# Tuning a nanobody against HcpA

The starting design was a 123-residue nanobody, modelled against a largely helical surface of beta-lactamase HcpA from Morganellaceae.

Target sequence, possibly one domain of the protein: MYYDGKGVKQDYHQAFQWFTKAADKGDATAQGLLGFMYDNGEGVRQNKPLAKKWFGKSCDNGEQAGCTMYKRLNESGY

Starting nanobody: EVQLLESGGGEVQPGGSLRLSCAASGFTINNDLSSWYRQAPGKQREWVSVIGLFGNTYYAESVKGRFTISRDNAKNTLYLQMSSLRAEDTAVYYCVRKLFLSRRNIFSRETYWGQGTLVTVKP

Structure prediction before any mutation:
């Protein structure tokens, strides 16, 4: 894997911190990425409701993938 | 200088398969979001697929189950394996790499697009 950081946990945490700060500032791509991370538990504990919230913000800020994933989670009952 | 070069497009019959490649040069990426987008003539560009930082893959509903995104880190290359192609898949396909950068007090995103490769599915 390109990020094969299984032995380097702090690199994943740093990436998460970067994305969280950008997402808080309204970056739609970072918001969508946080959505993906929470949807599958990538570097964080899985949390589908929180993933849906981040995808919704990403969608509102113009990222088509966020709109698609928000709808998918909403239709799945989250 | 970052450059993305797509290849593998062409004409194919319905039900056929193609593999698109996107070779990257001029950078080493540790923190990127790798995606494919497509644009049919006269249509808006639409998201097709993304592979995340940890290798999880996601697909638009219209291609799910037919397309597979993958990445070869040794060759710095992104792939889209397309199967069961349909006329509505005809489009220019774009490789997109989104890099997240952190500088003091400022977080930014750099987005790079390839030139596109045409896929034509004939009746």
């Amino acid at each position: 894997m390109y990020y094969d950081g299984k032995g380097v946990k702090q690199d994943y945490h740093q990436a998460f911190q970067w994305f969280t700060k950008a997402a808080d500032k309204g970056d739609a791509t970072a918001q969508g990425l946080l959505g993906f991370m929470y949807d599958n538990g990538e570097g964080v504990r899985q949390n589908k409701p929180l993933a849906k919230k981040w995808f919704g913000k990403s969608c509102d800020n113009g990222e088509q993938a966020g709109c698609t994933m928000y709808k998918r989670l909403n239709e799945s009952g989250y | 200088e970052v450059q993305l070069l797509e290849s593998g497009g062409g004409e194919v019959q319905p039900g056929g398969s193609l593999r698109l490649s996107c070779a990257a040069s001029g950078f080493t990426i540790n923190n990127d979001l790798s995606s494919w987008y497509r644009q049919a003539p006269g249509k808006q560009r639409e998201w097709v697929s993304v592979i995340g930082l940890f290798g999880n893959t996601y697909y638009a509903e219209s291609v799910k189950g037919r397309f597979t995104i993958s990445r070869d880190n040794a060759k710095n290359t992104l792939y889209l394996q397309m199967s069961s192609l349909r006329a509505e898949d005809t489009a220019v396909y774009y490789c997109v790499r989104k890099l997240f950068l952190s500088r003091r007090n400022i977080f930014s995103r750099e987005t790079y697009w390839g030139q596109g490769t045409l896929v034509t599915v004939k009746p």

Numbering runs sequentially along each chain, without an antibody scheme, and residues belong to the binder unless marked as the target's. Every structure and effect here was computed from a predicted interface, not measured.

CDR2 laid L53, F54 and Y58 across a mostly hydrophobic surface that included target Y12, F19, L33 and F36. In CDR3, F100 and F107 covered the region around target W18 and F19, while K98 and R109 formed salt bridges with target E63 and D27, respectively. The framework joined in too, with W47 resting on target Q64, A65 and T68.

## Round 1: N30->W + Y58->L

With N30->W + Y58->L, the binder was predicted to underperform the starting design. N30 had no stable contact, but Y58 lay against target F36, N40 and M69 and hydrogen-bonded to that asparagine. Leucine lacks both ring and hydroxyl, a plausible cost, although the variant could not be placed reliably and the tryptophan may have contributed.

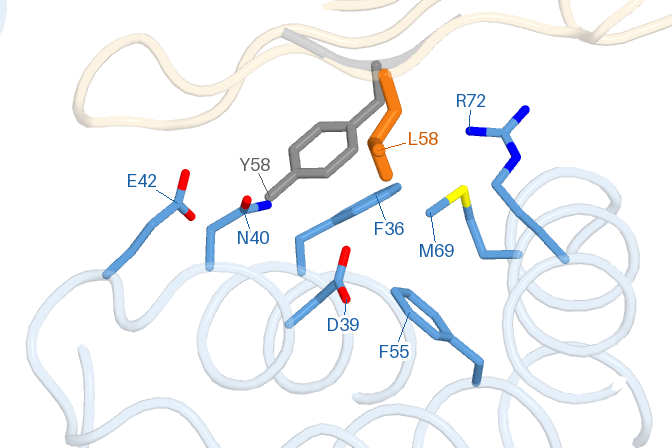
Y58->L overlaid on the earlier pose near target F36, N40 and M69, with the old side chain gray, the new one orange and target residues blue. Each close-up shows one of several predicted models, with close polar atoms joined by dashes; only those that persist from model to model count as bonds in the text.

## Round 2: N105->D + F107->Q

Taken as a pair, N105->D + F107->Q appeared to weaken predicted binding. N105 had no lasting partner, whereas F107 rested on target W18 and A22. Polar glutamine probably suited that hydrophobic patch less well, but no dependable pose emerged to show it.

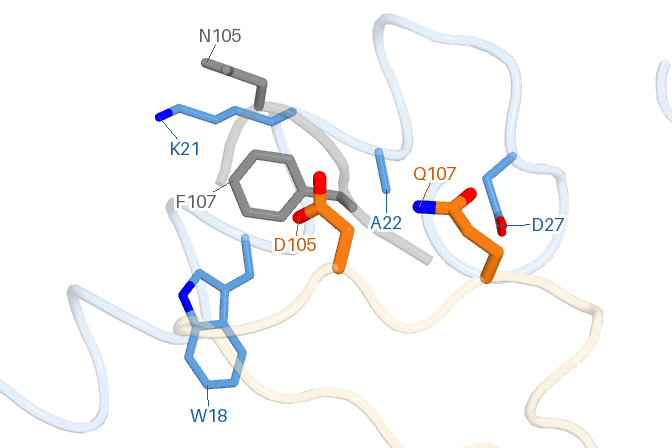
F107->Q and N105->D overlaid on the earlier pose, with target W18, K21, A22 and D27.

## Round 3: I29->V + L53->S

The computed verdict on I29->V + L53->S was a loss. I29 had no steady hold on the target, while L53 touched target F19 and L33. Small, polar serine may have left those greasy side chains uncovered, though the variant's placement was uncertain and neither mutation was tested alone.

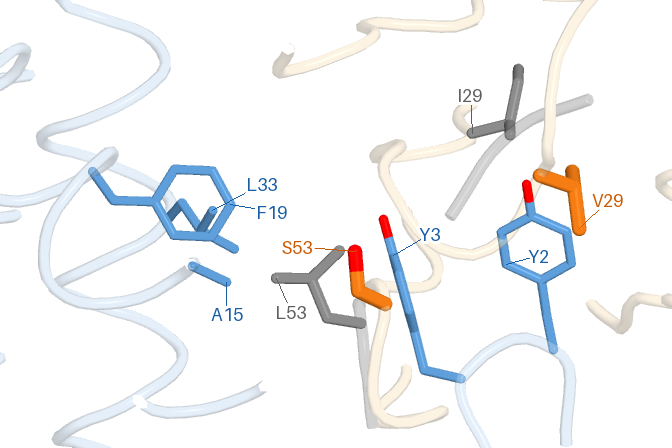
L53->S and I29->V on the earlier pose, with target Y2, Y3, F19 and L33.

## Round 4: F54->G

If I had to sum up the prediction for F54->G, it would be much worse. This CDR2 ring had nestled against target Y12, M37 and E42, and without it the binder found no convincing pose. Glycine removes the side chain and loosens the backbone, either of which could have hurt.

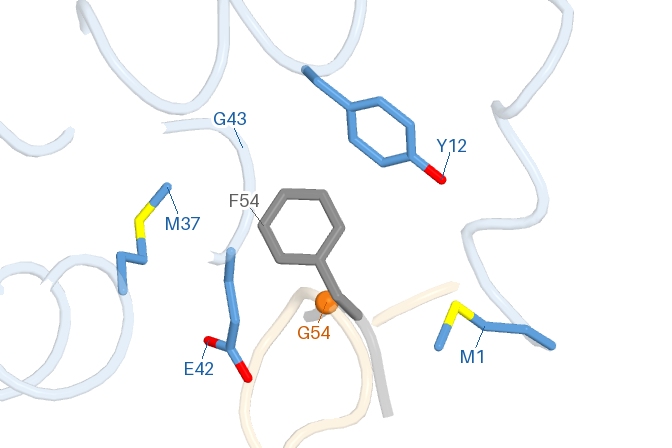
F54->G on the earlier pose, beside target Y12, M37 and E42.

## Round 5: L53->N + R109->Y

The binder carrying L53->N + R109->Y fell far short of the working design, still the original, in the prediction. L53 had covered target F19 and L33, and R109 had paired with target D27 while leaning on target T29. With no reliable pose, the cause stayed open, although a polar residue at position 53 had again accompanied a loss.

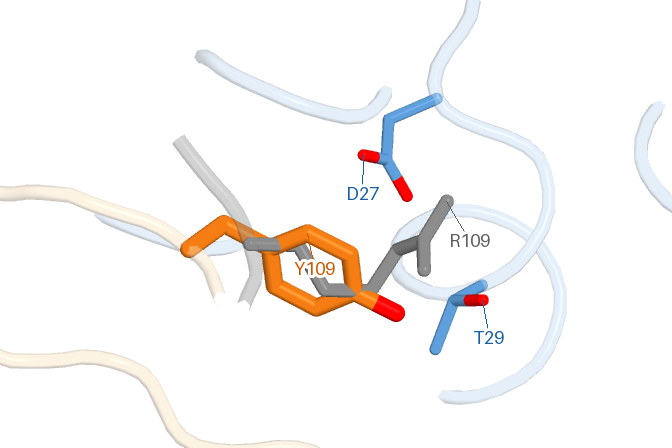
R109->Y on the earlier pose, near target D27 and T29.

## Round 6: D32->M + R109->F

Together, D32->M + R109->F appeared to favor binding in the model, and this became the working design. Position 32 made no steady contact before or after. F109 gave up the salt bridge but settled against target F19, T29 and A30, with a backbone hydrogen bond to target D27.

The pose shifted: F100 left target T29 and A30 and reached target W18, while Y37 lost its hydrogen bond to target E63. Burying a ring may have outweighed the lost polar contacts, though methionine could share the credit.

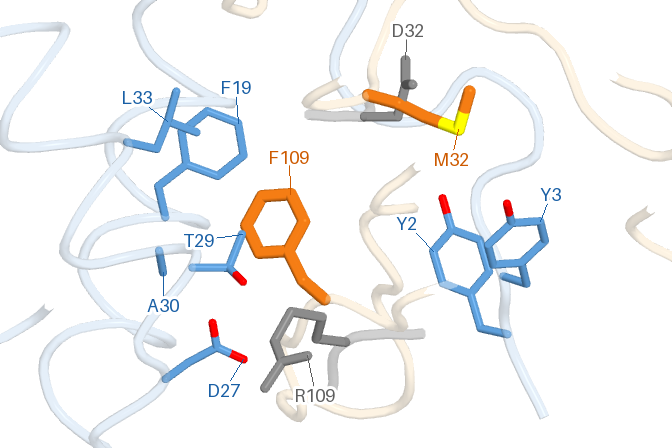
R109->F and D32->M with target F19, D27, T29 and A30.

## Round 7: N31->K + F54->G

Next came N31->K + F54->G. Predicted verdict: a large loss. N31 had no regular partner, and the variant could not be positioned with confidence. Stripping the ring from beside target Y12 and E42 was the likelier cause, since that mutation alone had done similar damage in round 4.

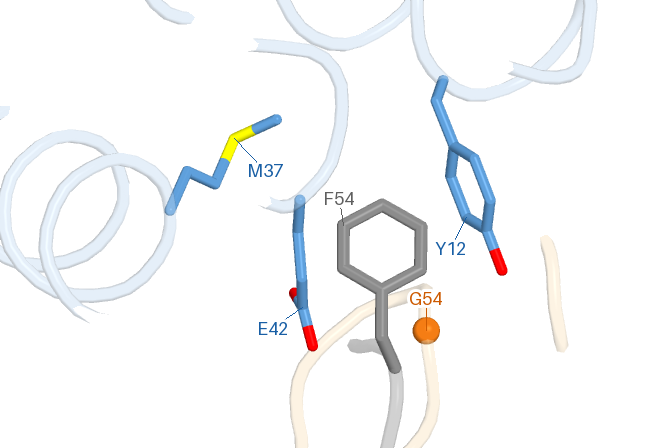
F54->G with target Y12, M37 and E42.

## Round 8: N30->S + F109->R

In a word, the prediction for N30->S + F109->R was worse. Neither residue at position 30 engaged the target steadily. Arginine restored the salt bridge to target D27 and still touched target T29, but lost target F19 and A30. The pose shifted, bringing L53 onto target L33 and F100 onto target T29. Because M32 stayed, this suggested that F109 mattered in round 6, although the serine clouded the comparison.

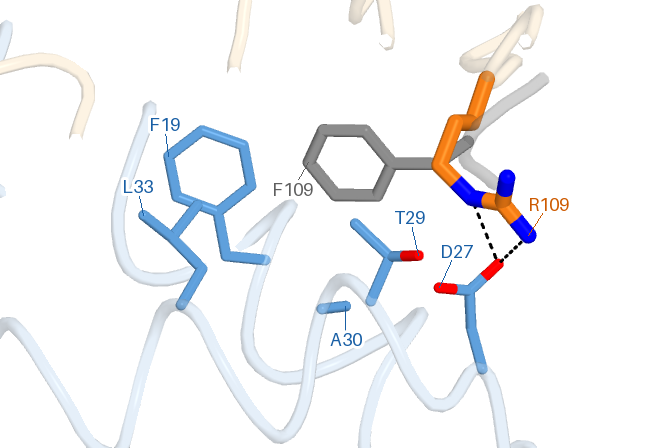
F109->R among target F19, D27, T29 and A30.

## Round 9: Y59->N + F109->P

With Y59->N + F109->P, the binder was expected to trail the working design badly. Y59 had made a backbone hydrogen bond to target R72, which asparagine could in principle keep. Proline, however, removed the ring lying on target F19, T29 and A30 and may have distorted CDR3. No trustworthy pose was available to check this.

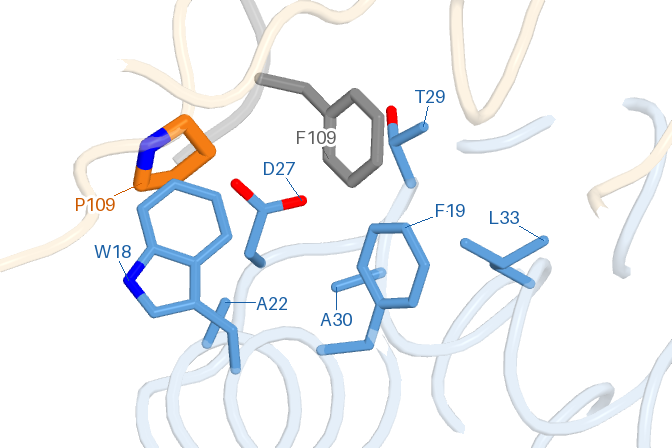
F109->P with target F19, D27, T29 and A30.

## Round 10: L33->M + F54->N

In combination, L33->M + F54->N appeared to strongly disfavor modelled binding. Binder L33 had touched the target's own L33, and F54 had covered target Y12, M37 and E42. The new pose was unresolved, but methionine stays hydrophobic, so swapping the ring for a small amide seemed the greater disruption.

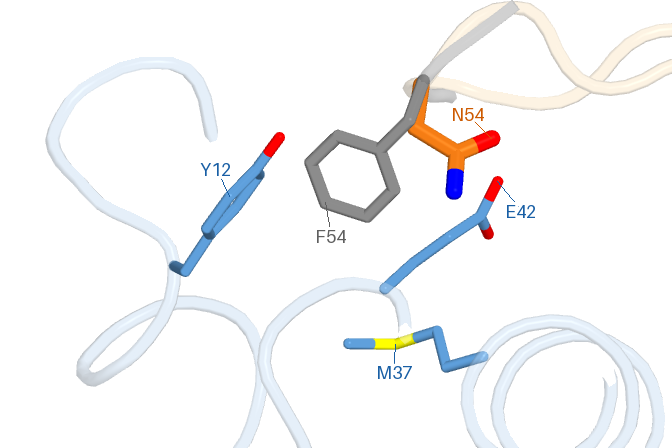
F54->N on the earlier pose, near target Y12, M37 and E42.

## Round 11: T28->H + N56->Y

For T28->H + N56->Y, the computed verdict was a heavy loss. T28 had no consistent contact, while N56 fitted against target N40 and E42 and hydrogen-bonded to the glutamate. Tyrosine may have been too bulky for this polar spot, though the variant gave no clear pose.

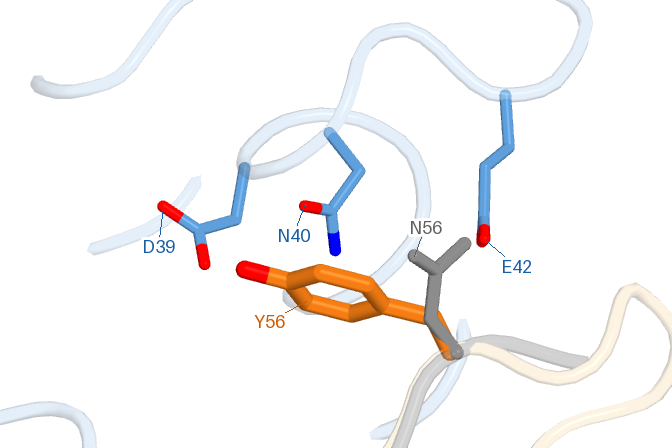
N56->Y on the earlier pose, beside target D39, N40 and E42.

## Round 12: G52->T

My one word for the predicted effect of G52->T would be better, and it joined the working design. Glycine had made no steady contact, whereas threonine touched target F36 and E42 and hydrogen-bonded to the latter. Its methyl and hydroxyl groups seemed well matched to a ring beside a carboxylate. As the pose adjusted, M32 reached target L33 and Y58 gained a hydrogen bond to target D39, while F54 left target M37.

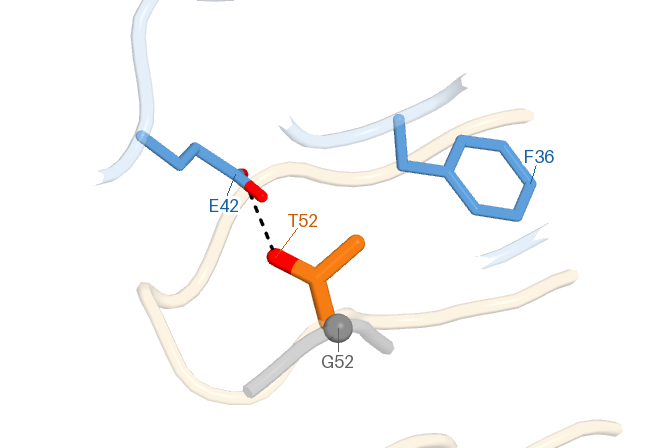
G52->T with target F36 and E42.

## Round 13: F100->Y

With F100->Y, the binder underperformed the working design in the model. F100 by now rested on target F19, and tyrosine kept that contact while adding target W18. The contacts therefore did not explain the loss; partly burying a hydroxyl was one possible cost.

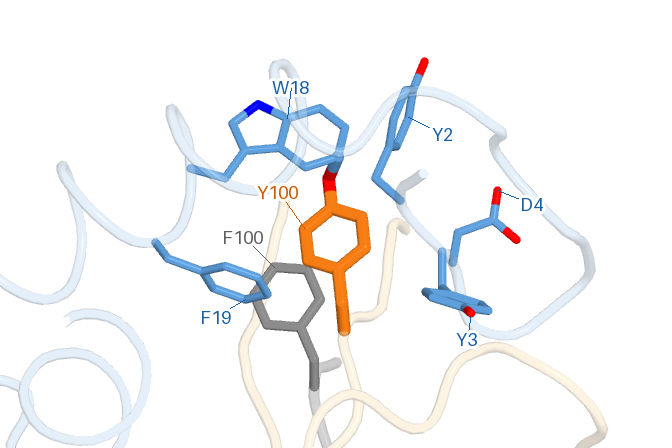
F100->Y beside target W18 and F19.

## Round 14: I29->L + Y58->D

Taken together, I29->L + Y58->D appeared to weaken predicted binding sharply. I29 had come to touch target M1, while Y58 lay on target F36 and M69 and hydrogen-bonded to target D39 and N40. The binder adopted a different pose in which neither new residue held a contact. Aspartate removed the ring and would have put negative charge near target D39 and E42, a likely mismatch.

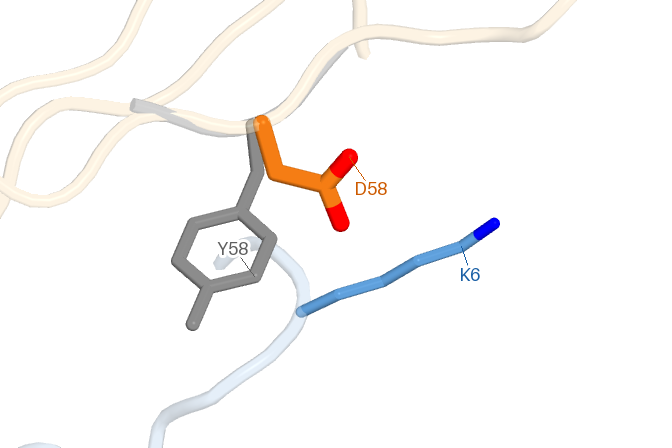
Y58->D with the old binder laid onto the new pose, showing target K6.

## Round 15: I29->T

The predicted verdict on I29->T was neutral, so the working design kept isoleucine. Threonine exchanged a contact with target M1 for one with target G5, suggesting that this edge of the interface had some latitude.

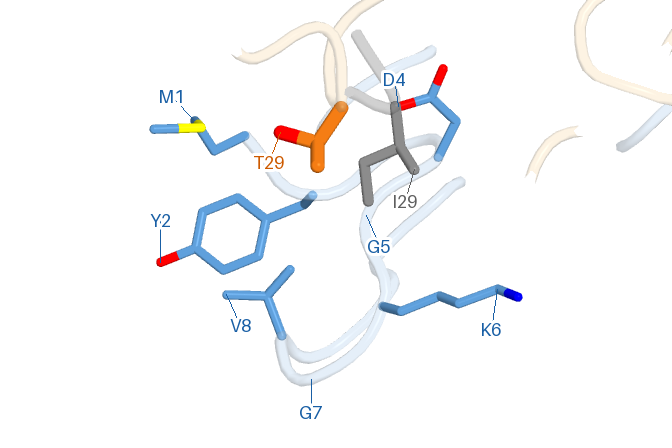
I29->T near target M1 and G5.

## Round 16: F54->Y + N105->G

Summed up in a word, F54->Y + N105->G was computed to be better, and both mutations were kept. Y54 sat against target Y12 and E42 just as phenylalanine had, and position 105 still lacked a steady partner, so the contacts offered no explanation. The hydroxyl may have suited the partly polar surroundings, or glycine may have eased the CDR3 turn.

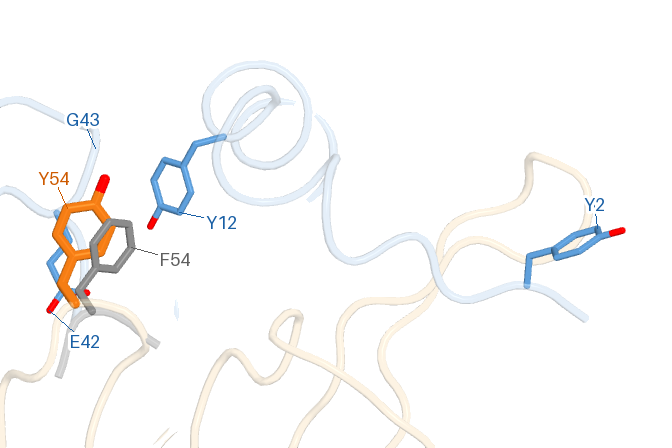
F54->Y with target Y2, Y12, E42 and G43.

## The final design

The best design overall carried D32->M + G52->T + F54->Y + N105->G + R109->F. It was predicted to be far better than the start, with a confidently modelled interface.

Final sequence: EVQLLESGGGEVQPGGSLRLSCAASGFTINNMLSSWYRQAPGKQREWVSVITLYGNTYYAESVKGRFTISRDNAKNTLYLQMSSLRAEDTAVYYCVRKLFLSRRGIFSFETYWGQGTLVTVKP

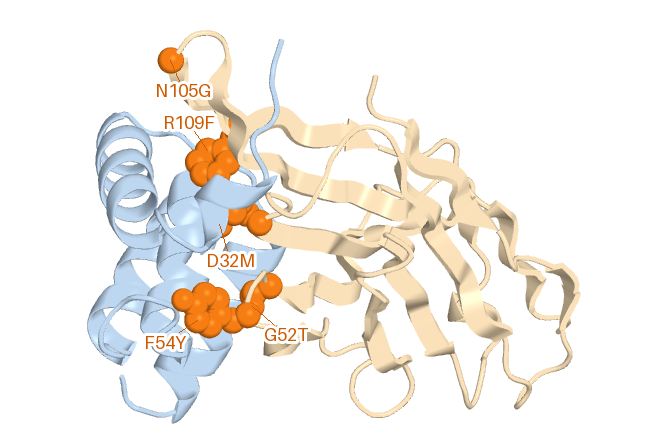
The whole final complex, with the target pale blue, the binder pale orange and side chains that differ from the start as orange spheres.

## What this target wants

The predictions favored aromatic cover for two patches. Around target W18 and F19, that meant phenylalanines at binder positions 100, 107 and 109, even at the price of a salt bridge to target D27. Around target Y12 and F36, it meant rings at 54 and 58, with hydrophobic L33 and L53 nearby and small hydrogen-bond donors, T52 and N56, facing target E42. W47 on the target's Q64 helix, K98 paired with target E63, and E61 paired with target R72 also supported the interface but were never varied.

The clearest things to avoid were glycine at 54 and tyrosine at 100, each tested alone. Paired mutations argued more tentatively against polar residues at 53 and 107, bulk at 56, and losing the ring at 58 or 109. Overall, the models favored keeping the hydrophobic patches covered and meeting their acidic rim with neutral hydrogen-bond donors.